# Substitutions in a nanobody modelled against archaeal ribosomal protein eL20

The target was the archaeal large ribosomal subunit protein eL20.

Target sequence: MAKIFRITGIMSKKGKDPLYFRKEYKALKPEDALEILYSEFGGRYKVKRSRIKILNIEEIKPEDVTDPVLKKLVTA

Starting nanobody (VHH), numbered sequentially along the chain: EVQLLESGGGEVQPGGSLRLSCAASGSTIGFNMMSWYRQAPGKQREWVSTIIFQGDTDYAESVKGRFTISRDNAKNTLYLQMSSLRAEDTAVYYCARYSDTNFYSTLEPKYWGQGTLVTVKP

Modelled complex:
């Protein structure tokens, strides 16, 4: 059964200040959510894995989702 | 519900060693940022050490080189290996698990154990 994971961490781009991020993903396991995050950051933001520091991964309930698109999908 | 239970405290001579344990239940801790804090009598609680998901660790300057934080994901347990103990290390030690709050998206300690007492004899 798919779950919802919230991943928090810090990312940096060469020559820029680190940025705190919070991302929420539907996935079967935390490892799967993490791979989705790396793919998104690499593809969309051009941020390599070496510039991403993952601080925390936690399972959350659908009512706690803050990403607007995901919230619609899991609360419908 | 996440629950944290510290153990391993006791009395020790200066220069001695202890290993504190924090057994978690209610969810796995291998994916979480976790810390040890301590509170000496009459003082405010102070940060001791942190471990993040990816295994990086950090320490308060007063304990660097003497304390090592670690965890065993198979046992769902956080550890603090303390060595070269000093009288000023006497305190109640707490483990803490961080969570990101829904409202302001800040990663903060949310779950706390009851604490375990470490006494370093004078």
């Amino acid at each position: 059964m798919a779950k919802i994971f919230r991943i928090t961490g810090i990312m940096s781009k060469k020559g820029k200040d680190p940025l705190y991020f919070r991302k929420e993903y539907k996935a079967l396991k935390p490892e799967d959510a993490l791979e989705i995050l790396y793919s998104e950051f690499g593809g969309r933001y051009k941020v390599k894995r070496s510039r991403i520091k993952i601080l925390n991964i936690e399972e959350i309930k659908p009512e706690d989702v803050t990403d607007p698109v995901l919230k619609k999908l899991v609360t419908a | 519900e996440v629950q944290l239970l510290e153990s391993g405290g006791g009395e020790v001579q200066p220069g001695g060693s202890l290993r504190l344990s924090c057994a978690a239940s209610g969810s796995t801790i291998g994916f979480n940022m976790m810390s040890w804090y301590r509170q000496a009598p009459g003082k405010q609680r102070e940060w001791v050490s942190t471990i993040i998901f990816q295994g990086d660790t950090d320490y308060a300057e007063s304990v660097k080189g003497r304390f090592t934080i670690s965890r065993d994901n198979a046992k769902n347990t956080l550890y603090l290996q303390m060595s070269s103990l000093r009288a000023e290390d006497t305190a109640v030690y707490y483990c803490a698990r961080y969570s990101d709050t829904n409202f302001y998206s800040t990663l903060e300690p949310k779950y706390w154990g009851q604490g375990t007492l470490v006494t370093v004899k004078p």

All structures and outcomes described here were predicted computationally, and none was tested by experiment.

## S99N

Introduced into the starting sequence, S99N produced a large loss in predicted binding. Binder S99, in CDR3, had formed a hydrogen bond with target E58, whereas the variant could not be placed reliably on the target. Asparagine can also donate hydrogen bonds, so its greater size may have been the difficulty. The starting design remained the parent sequence.

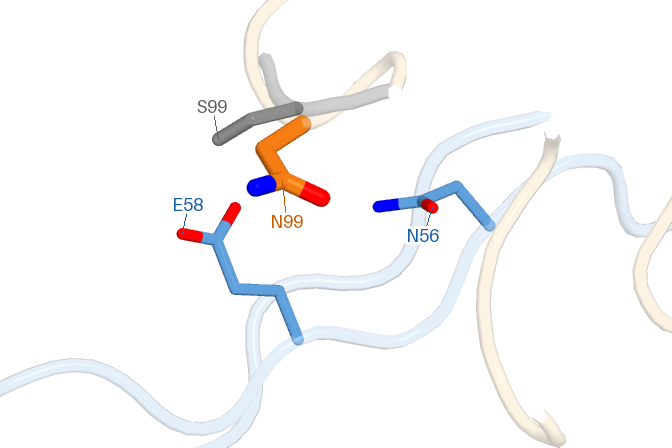
S99N beside target N56 and E58, with the old side chain in gray, the new one in orange and target residues in blue. These views use one predicted model apiece and draw its polar contacts as dashes; some don't hold up in repeat predictions, and the text doesn't count them.

## G30R

With G30R, binding was expected to increase relative to the parent sequence. Binder G30, in CDR1, had made no consistent contact, while the arginine formed a salt bridge with E31 on a target helix. This charge pairing plausibly outweighed the accompanying loss of contact between binder N102 and target D64. G30R was carried forward.

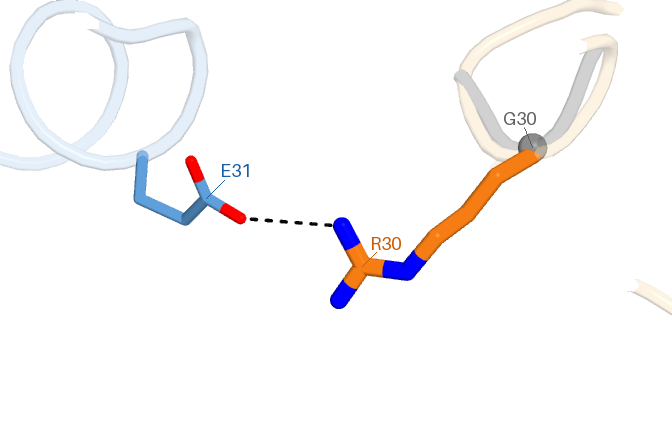
G30R shown with target E31.

## F31W

For predicted binding, F31W was beneficial. Like the phenylalanine, the CDR1 tryptophan rested against target P30, E31 and I57 and shared a main-chain hydrogen bond with I57. The larger ring may have covered this patch more fully. Elsewhere, the backbone of binder T101 gained a hydrogen bond to target R22, and binder R30 lost its salt bridge. F31W joined G30R in the parent sequence.

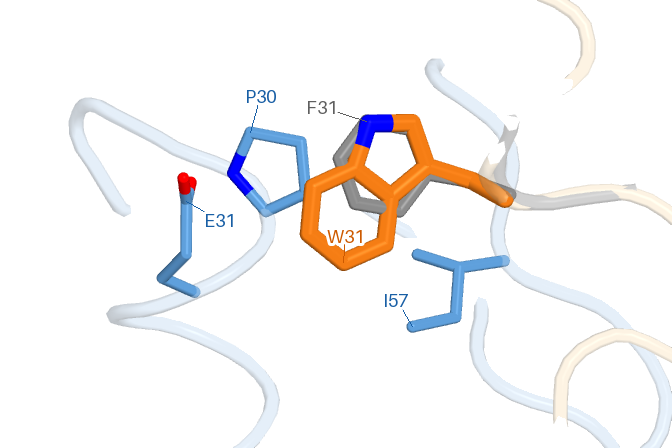
F31W shown with target P30, E31 and I57.

## F53W

Placed in the parent sequence, F53W caused a steep fall in predicted binding. Binder F53, in CDR2, had nestled against target L34, I54 and I57 while its backbone paired with that of target L55. No dependable binding mode emerged with tryptophan, suggesting that this hydrophobic site had room for a phenyl ring but not for an indole. F53 was retained.

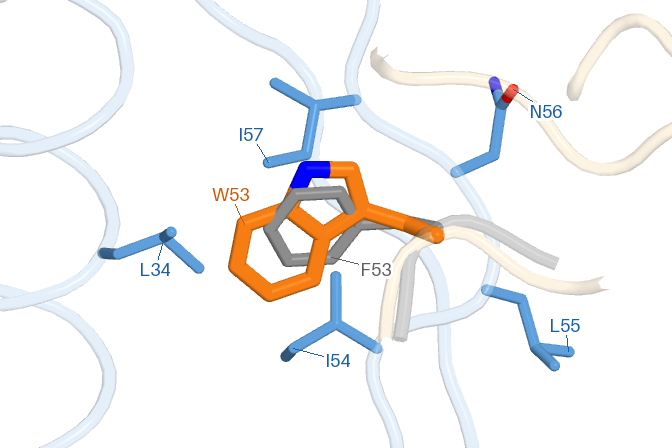
F53W among target L34, I54, L55, N56 and I57.

## D56P

The D56P design was expected to bind far more weakly than the parent sequence. Binder D56, in CDR2, had formed a salt bridge with target K53, and the variant's position on the target was uncertain. Proline removes the negative charge and restricts the backbone, and either effect could have contributed. The substitution was not kept.

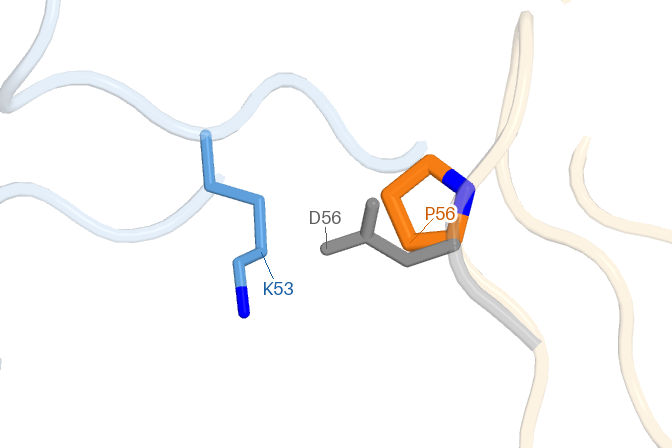
D56P overlaid on the parent pose, beside target K53.

## S105Y

For modelled binding, S105Y was essentially inconsequential. Binder S105, in CDR3, had been hydrogen-bonded to target R22, and the tyrosine lay against that arginine instead. One kind of contact appeared to compensate for the other. The parent sequence kept serine.

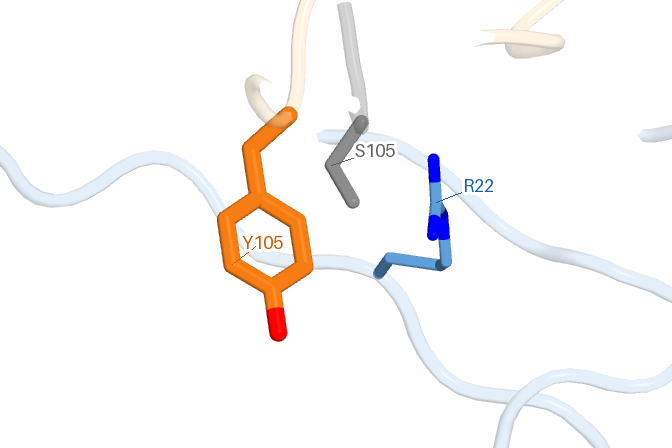
S105Y beside target R22, with the parent binder overlaid on the variant's pose.

## W31L

Introducing W31L produced a large loss in computed binding. Binder W31 had covered target P30, E31 and I57, but the leucine design yielded no trustworthy complex. Together with the earlier advantage of tryptophan over phenylalanine, this suggested that the site favored a broad aromatic surface and that hydrophobicity alone was insufficient. W31 was retained.

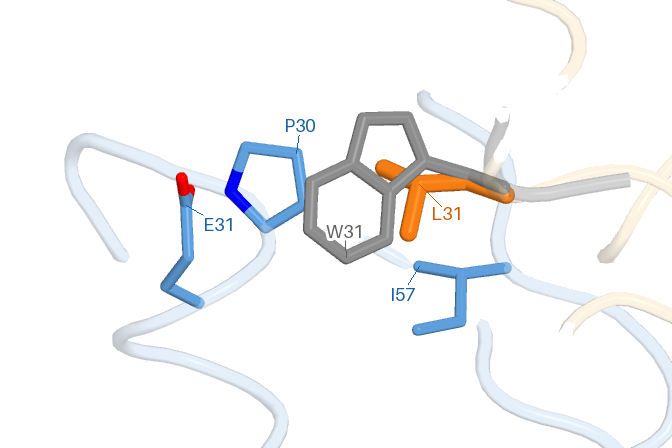
W31L overlaid on the parent pose, with target P30, E31 and I57.

## I52V and T101I

With I52V and T101I combined, binding was expected to fall well below that of the parent sequence. In CDR2, binder I52 had contacted target K53 and L55, whereas the shorter valine reached only L55. In CDR3, the backbone hydrogen bond from binder T101 to target R22 gave way to a glancing contact.

The surrounding interface also shifted. Target E58 lost its hydrogen bonds with binder S99 and D100 and engaged binder N32 and R97 instead. Binder D56 gained packing against target K53, and binder L107 lost contact with target L55. The loss could not be assigned to either substitution alone, and neither was kept.

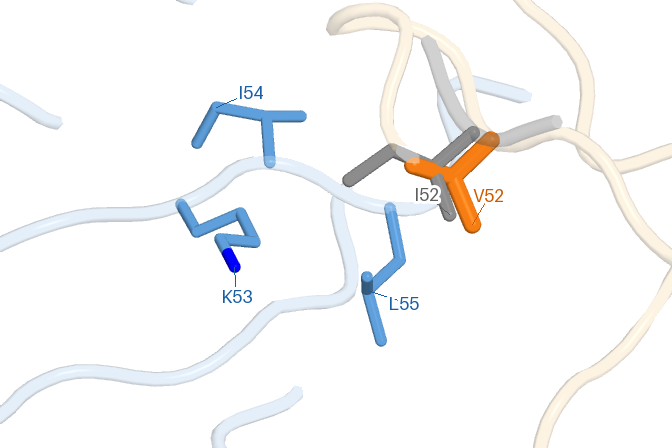
I52V shown with target K53, I54 and L55.

## Y98F

For predicted binding, Y98F made no appreciable difference. With either ring, this CDR3 residue only grazed target N56, so the tyrosine hydroxyl probably contributed little to the interface. The parent sequence was unchanged.

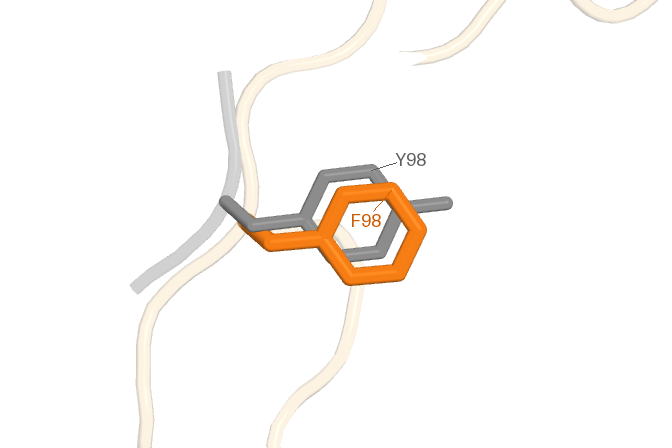
Y98F, with no target residue near enough to be drawn.

## N32D and D100E

Introduced together, N32D and D100E sharply reduced predicted binding. Binder N32, in CDR1, had formed hydrogen bonds with target N56 and the backbone of target I57. Binder D100, in CDR3, had formed a salt bridge with target R22, lain against R6 and T8, and bonded through its backbone to R6 and E58.

The variant had no well-defined placement. Aspartate at position 32 removes a hydrogen-bond donor and adds a charge near target E58, while glutamate at position 100 keeps its charge but extends it farther. Either could have been disruptive, and both were discarded.

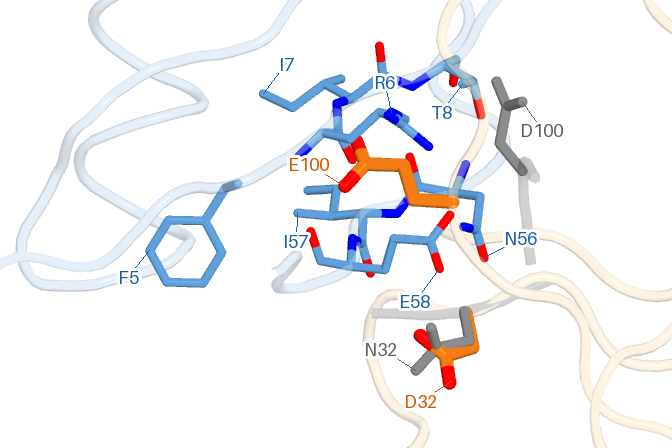
N32D and D100E overlaid on the parent pose, with target residues including R6, T8, N56, I57 and E58.

## D56Q

Once D56Q was made, binding was expected to decrease greatly relative to the parent sequence. Neutral glutamine could not reproduce the salt bridge from binder D56 to target K53, and no reliable complex was obtained. Because glutamine lacks the backbone restrictions of proline, loss of the charge was the simplest explanation covering both variants. D56 was retained.

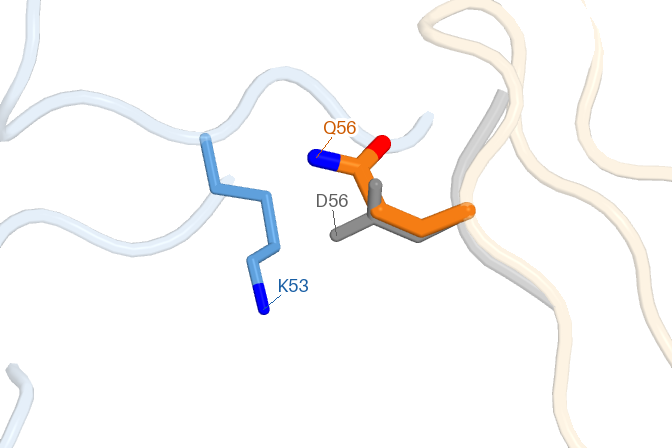
D56Q overlaid on the parent pose, beside target K53.

## S99D and N102P

For predicted binding, the combination of S99D and N102P was very harmful. In the current parent model, binder S99 was hydrogen-bonded to target E58 and binder N102 again lay against target D64. The variant's contacts could not be established. Aspartate may have been repelled by E58, and proline may have distorted CDR3, but these effects were not separated. Neither substitution was carried forward.

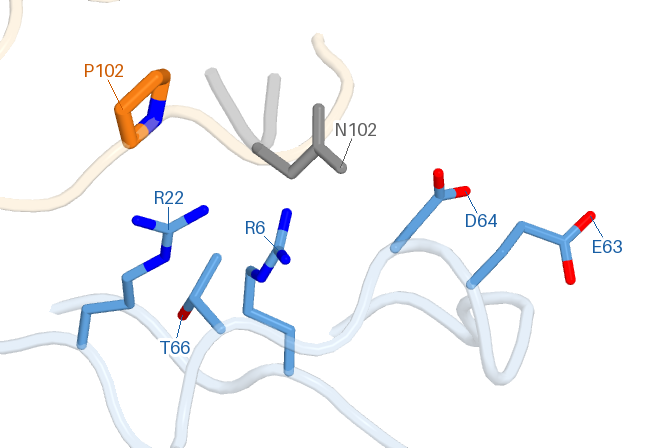
N102P overlaid on the parent pose, with target R6, R22, E63, D64 and T66.

## N102M

In the parent sequence, N102M produced a large drop in modelled binding. Binder N102 had touched target D64, and the methionine design had no convincing orientation on the target. A long nonpolar side chain may have been poorly suited to these charged surroundings, although the modest original contact did not explain the size of the effect. N102M was not kept.

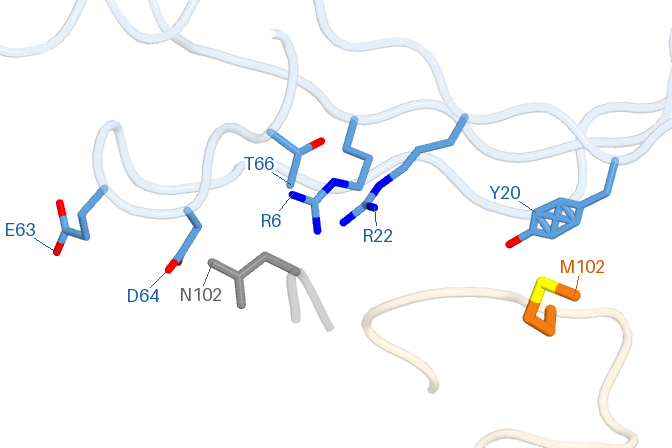
N102M overlaid on the parent pose, with target R6, Y20, R22, E63, D64 and T66.

## I52T

With I52T, binding was expected to be much weaker than for the parent sequence. Binder I52 had sat against target K53 and L55, and the variant could not be positioned with confidence. Threonine is smaller and more polar, so it probably offered too little nonpolar surface. The earlier valine-containing design was consistent with this reading, although it carried a second substitution. I52 was retained.

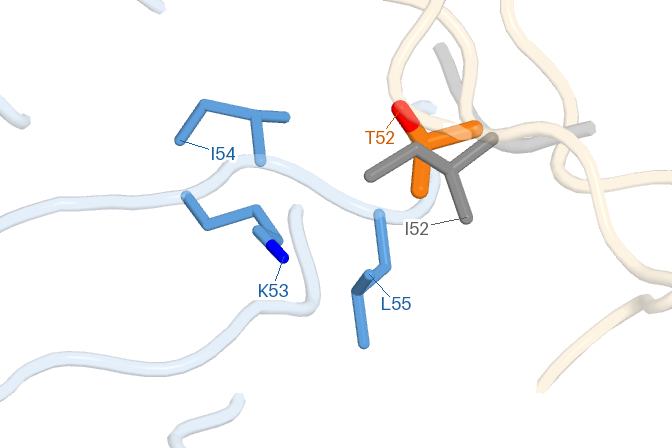
I52T shown with target K53, I54 and L55.

## N102G and F103S

For computed binding, pairing N102G with F103S was beneficial. Binder N102 had rested on target D64, whereas glycine only brushed target R6, R22 and T66. Binder position 103 made no persistent contact as either phenylalanine or serine.

The new contacts arose mainly elsewhere in CDR3. Binder D100 packed against target R22, the backbone of binder S105 bonded to the same arginine, and binder T106 met target Y20, although binder T101 lost its backbone bond to R22. The smaller residues may have let the loop settle more closely onto the target strand, but neither could be credited alone. Both entered the parent sequence.

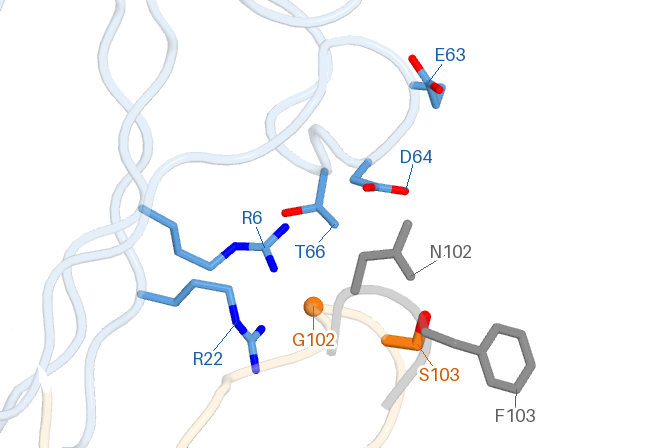
N102G and F103S shown with target R6, R22, E63, D64 and T66.

## D100L and T101W

Added to this parent sequence, D100L and T101W produced a large loss in predicted binding. Leucine at binder position 100 preserved the backbone hydrogen bonds to target R6 and E58 and the packing against R6 and R22. However, it lacked the aspartate's salt bridge with target R22, hydrogen bond to Y20 and contact with T8. Binder T101 had lightly touched target R6, and tryptophan found no stable partner.

The backbone bonds from binder S105 to target R22 and from binder L107 to target Y20 also disappeared. Removal of the carboxylate was a plausible cause, but a contribution from the tryptophan could not be excluded. Neither substitution was kept.

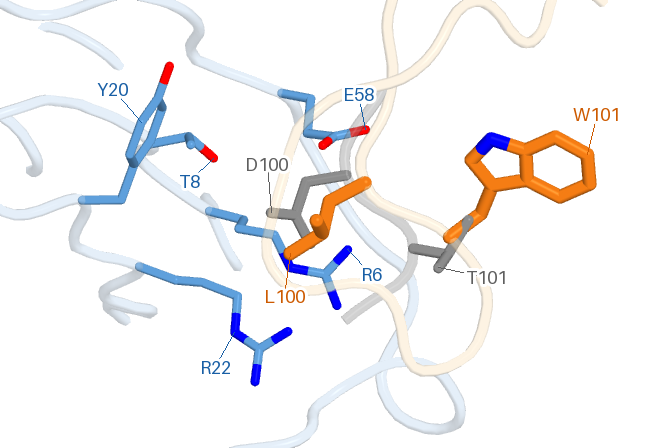
D100L and T101W shown with target R6, T8, Y20, R22 and E58.

## Final design and preferences of the target

The best design carried G30R, F31W, N102G and F103S. Its predicted binding was far better than that of the starting design, and its interface was modelled with moderate confidence.

Final sequence: EVQLLESGGGEVQPGGSLRLSCAASGSTIRWNMMSWYRQAPGKQREWVSTIIFQGDTDYAESVKGRFTISRDNAKNTLYLQMSSLRAEDTAVYYCARYSDTGSYSTLEPKYWGQGTLVTVKP

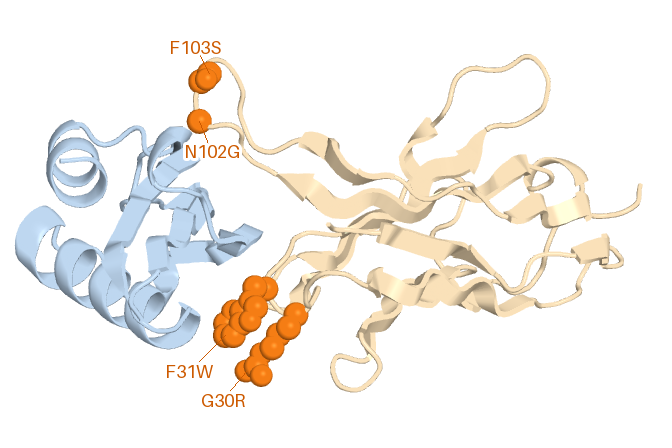
The whole final complex, with the target in pale blue, the binder in pale orange and side chains that differ from the start as orange spheres.

The predictions favored a binder that covered the target's I54 to I57 strand segment and the adjacent helix with nonpolar side chains matched in size to each site. Binder position 31 did best with tryptophan over target P30, E31 and I57, position 53 with phenylalanine against target L34, I54 and I57, and position 52 with isoleucine against target K53 and L55. Binder M33 and L107 also covered target L55, and binder Q54 bonded to target Y38, but these were not varied.

Around this core, the models favored short polar side chains and complementary charges: binder D56 opposite target K53, and binder S99 opposite target E58. Binder N32, at target N56 and I57, and binder D100, at target R22 and Y20, also appeared important, although each was changed only alongside another residue. Arginine was preferred to glycine at binder position 30, even though its salt bridge did not persist. Glycine and serine together were favored at positions 102 and 103, possibly through their effect on the shape of CDR3, while Y98F and S105Y were tolerated without gain.

In the binder, the predictions argued against leucine at position 31, a small polar residue at 52, a larger ring at 53, loss of the negative charge at 56, asparagine at 99 and methionine at 102. Evidence from paired substitutions also advised against placing an acid at 32 or 99, or replacing the aspartate at 100.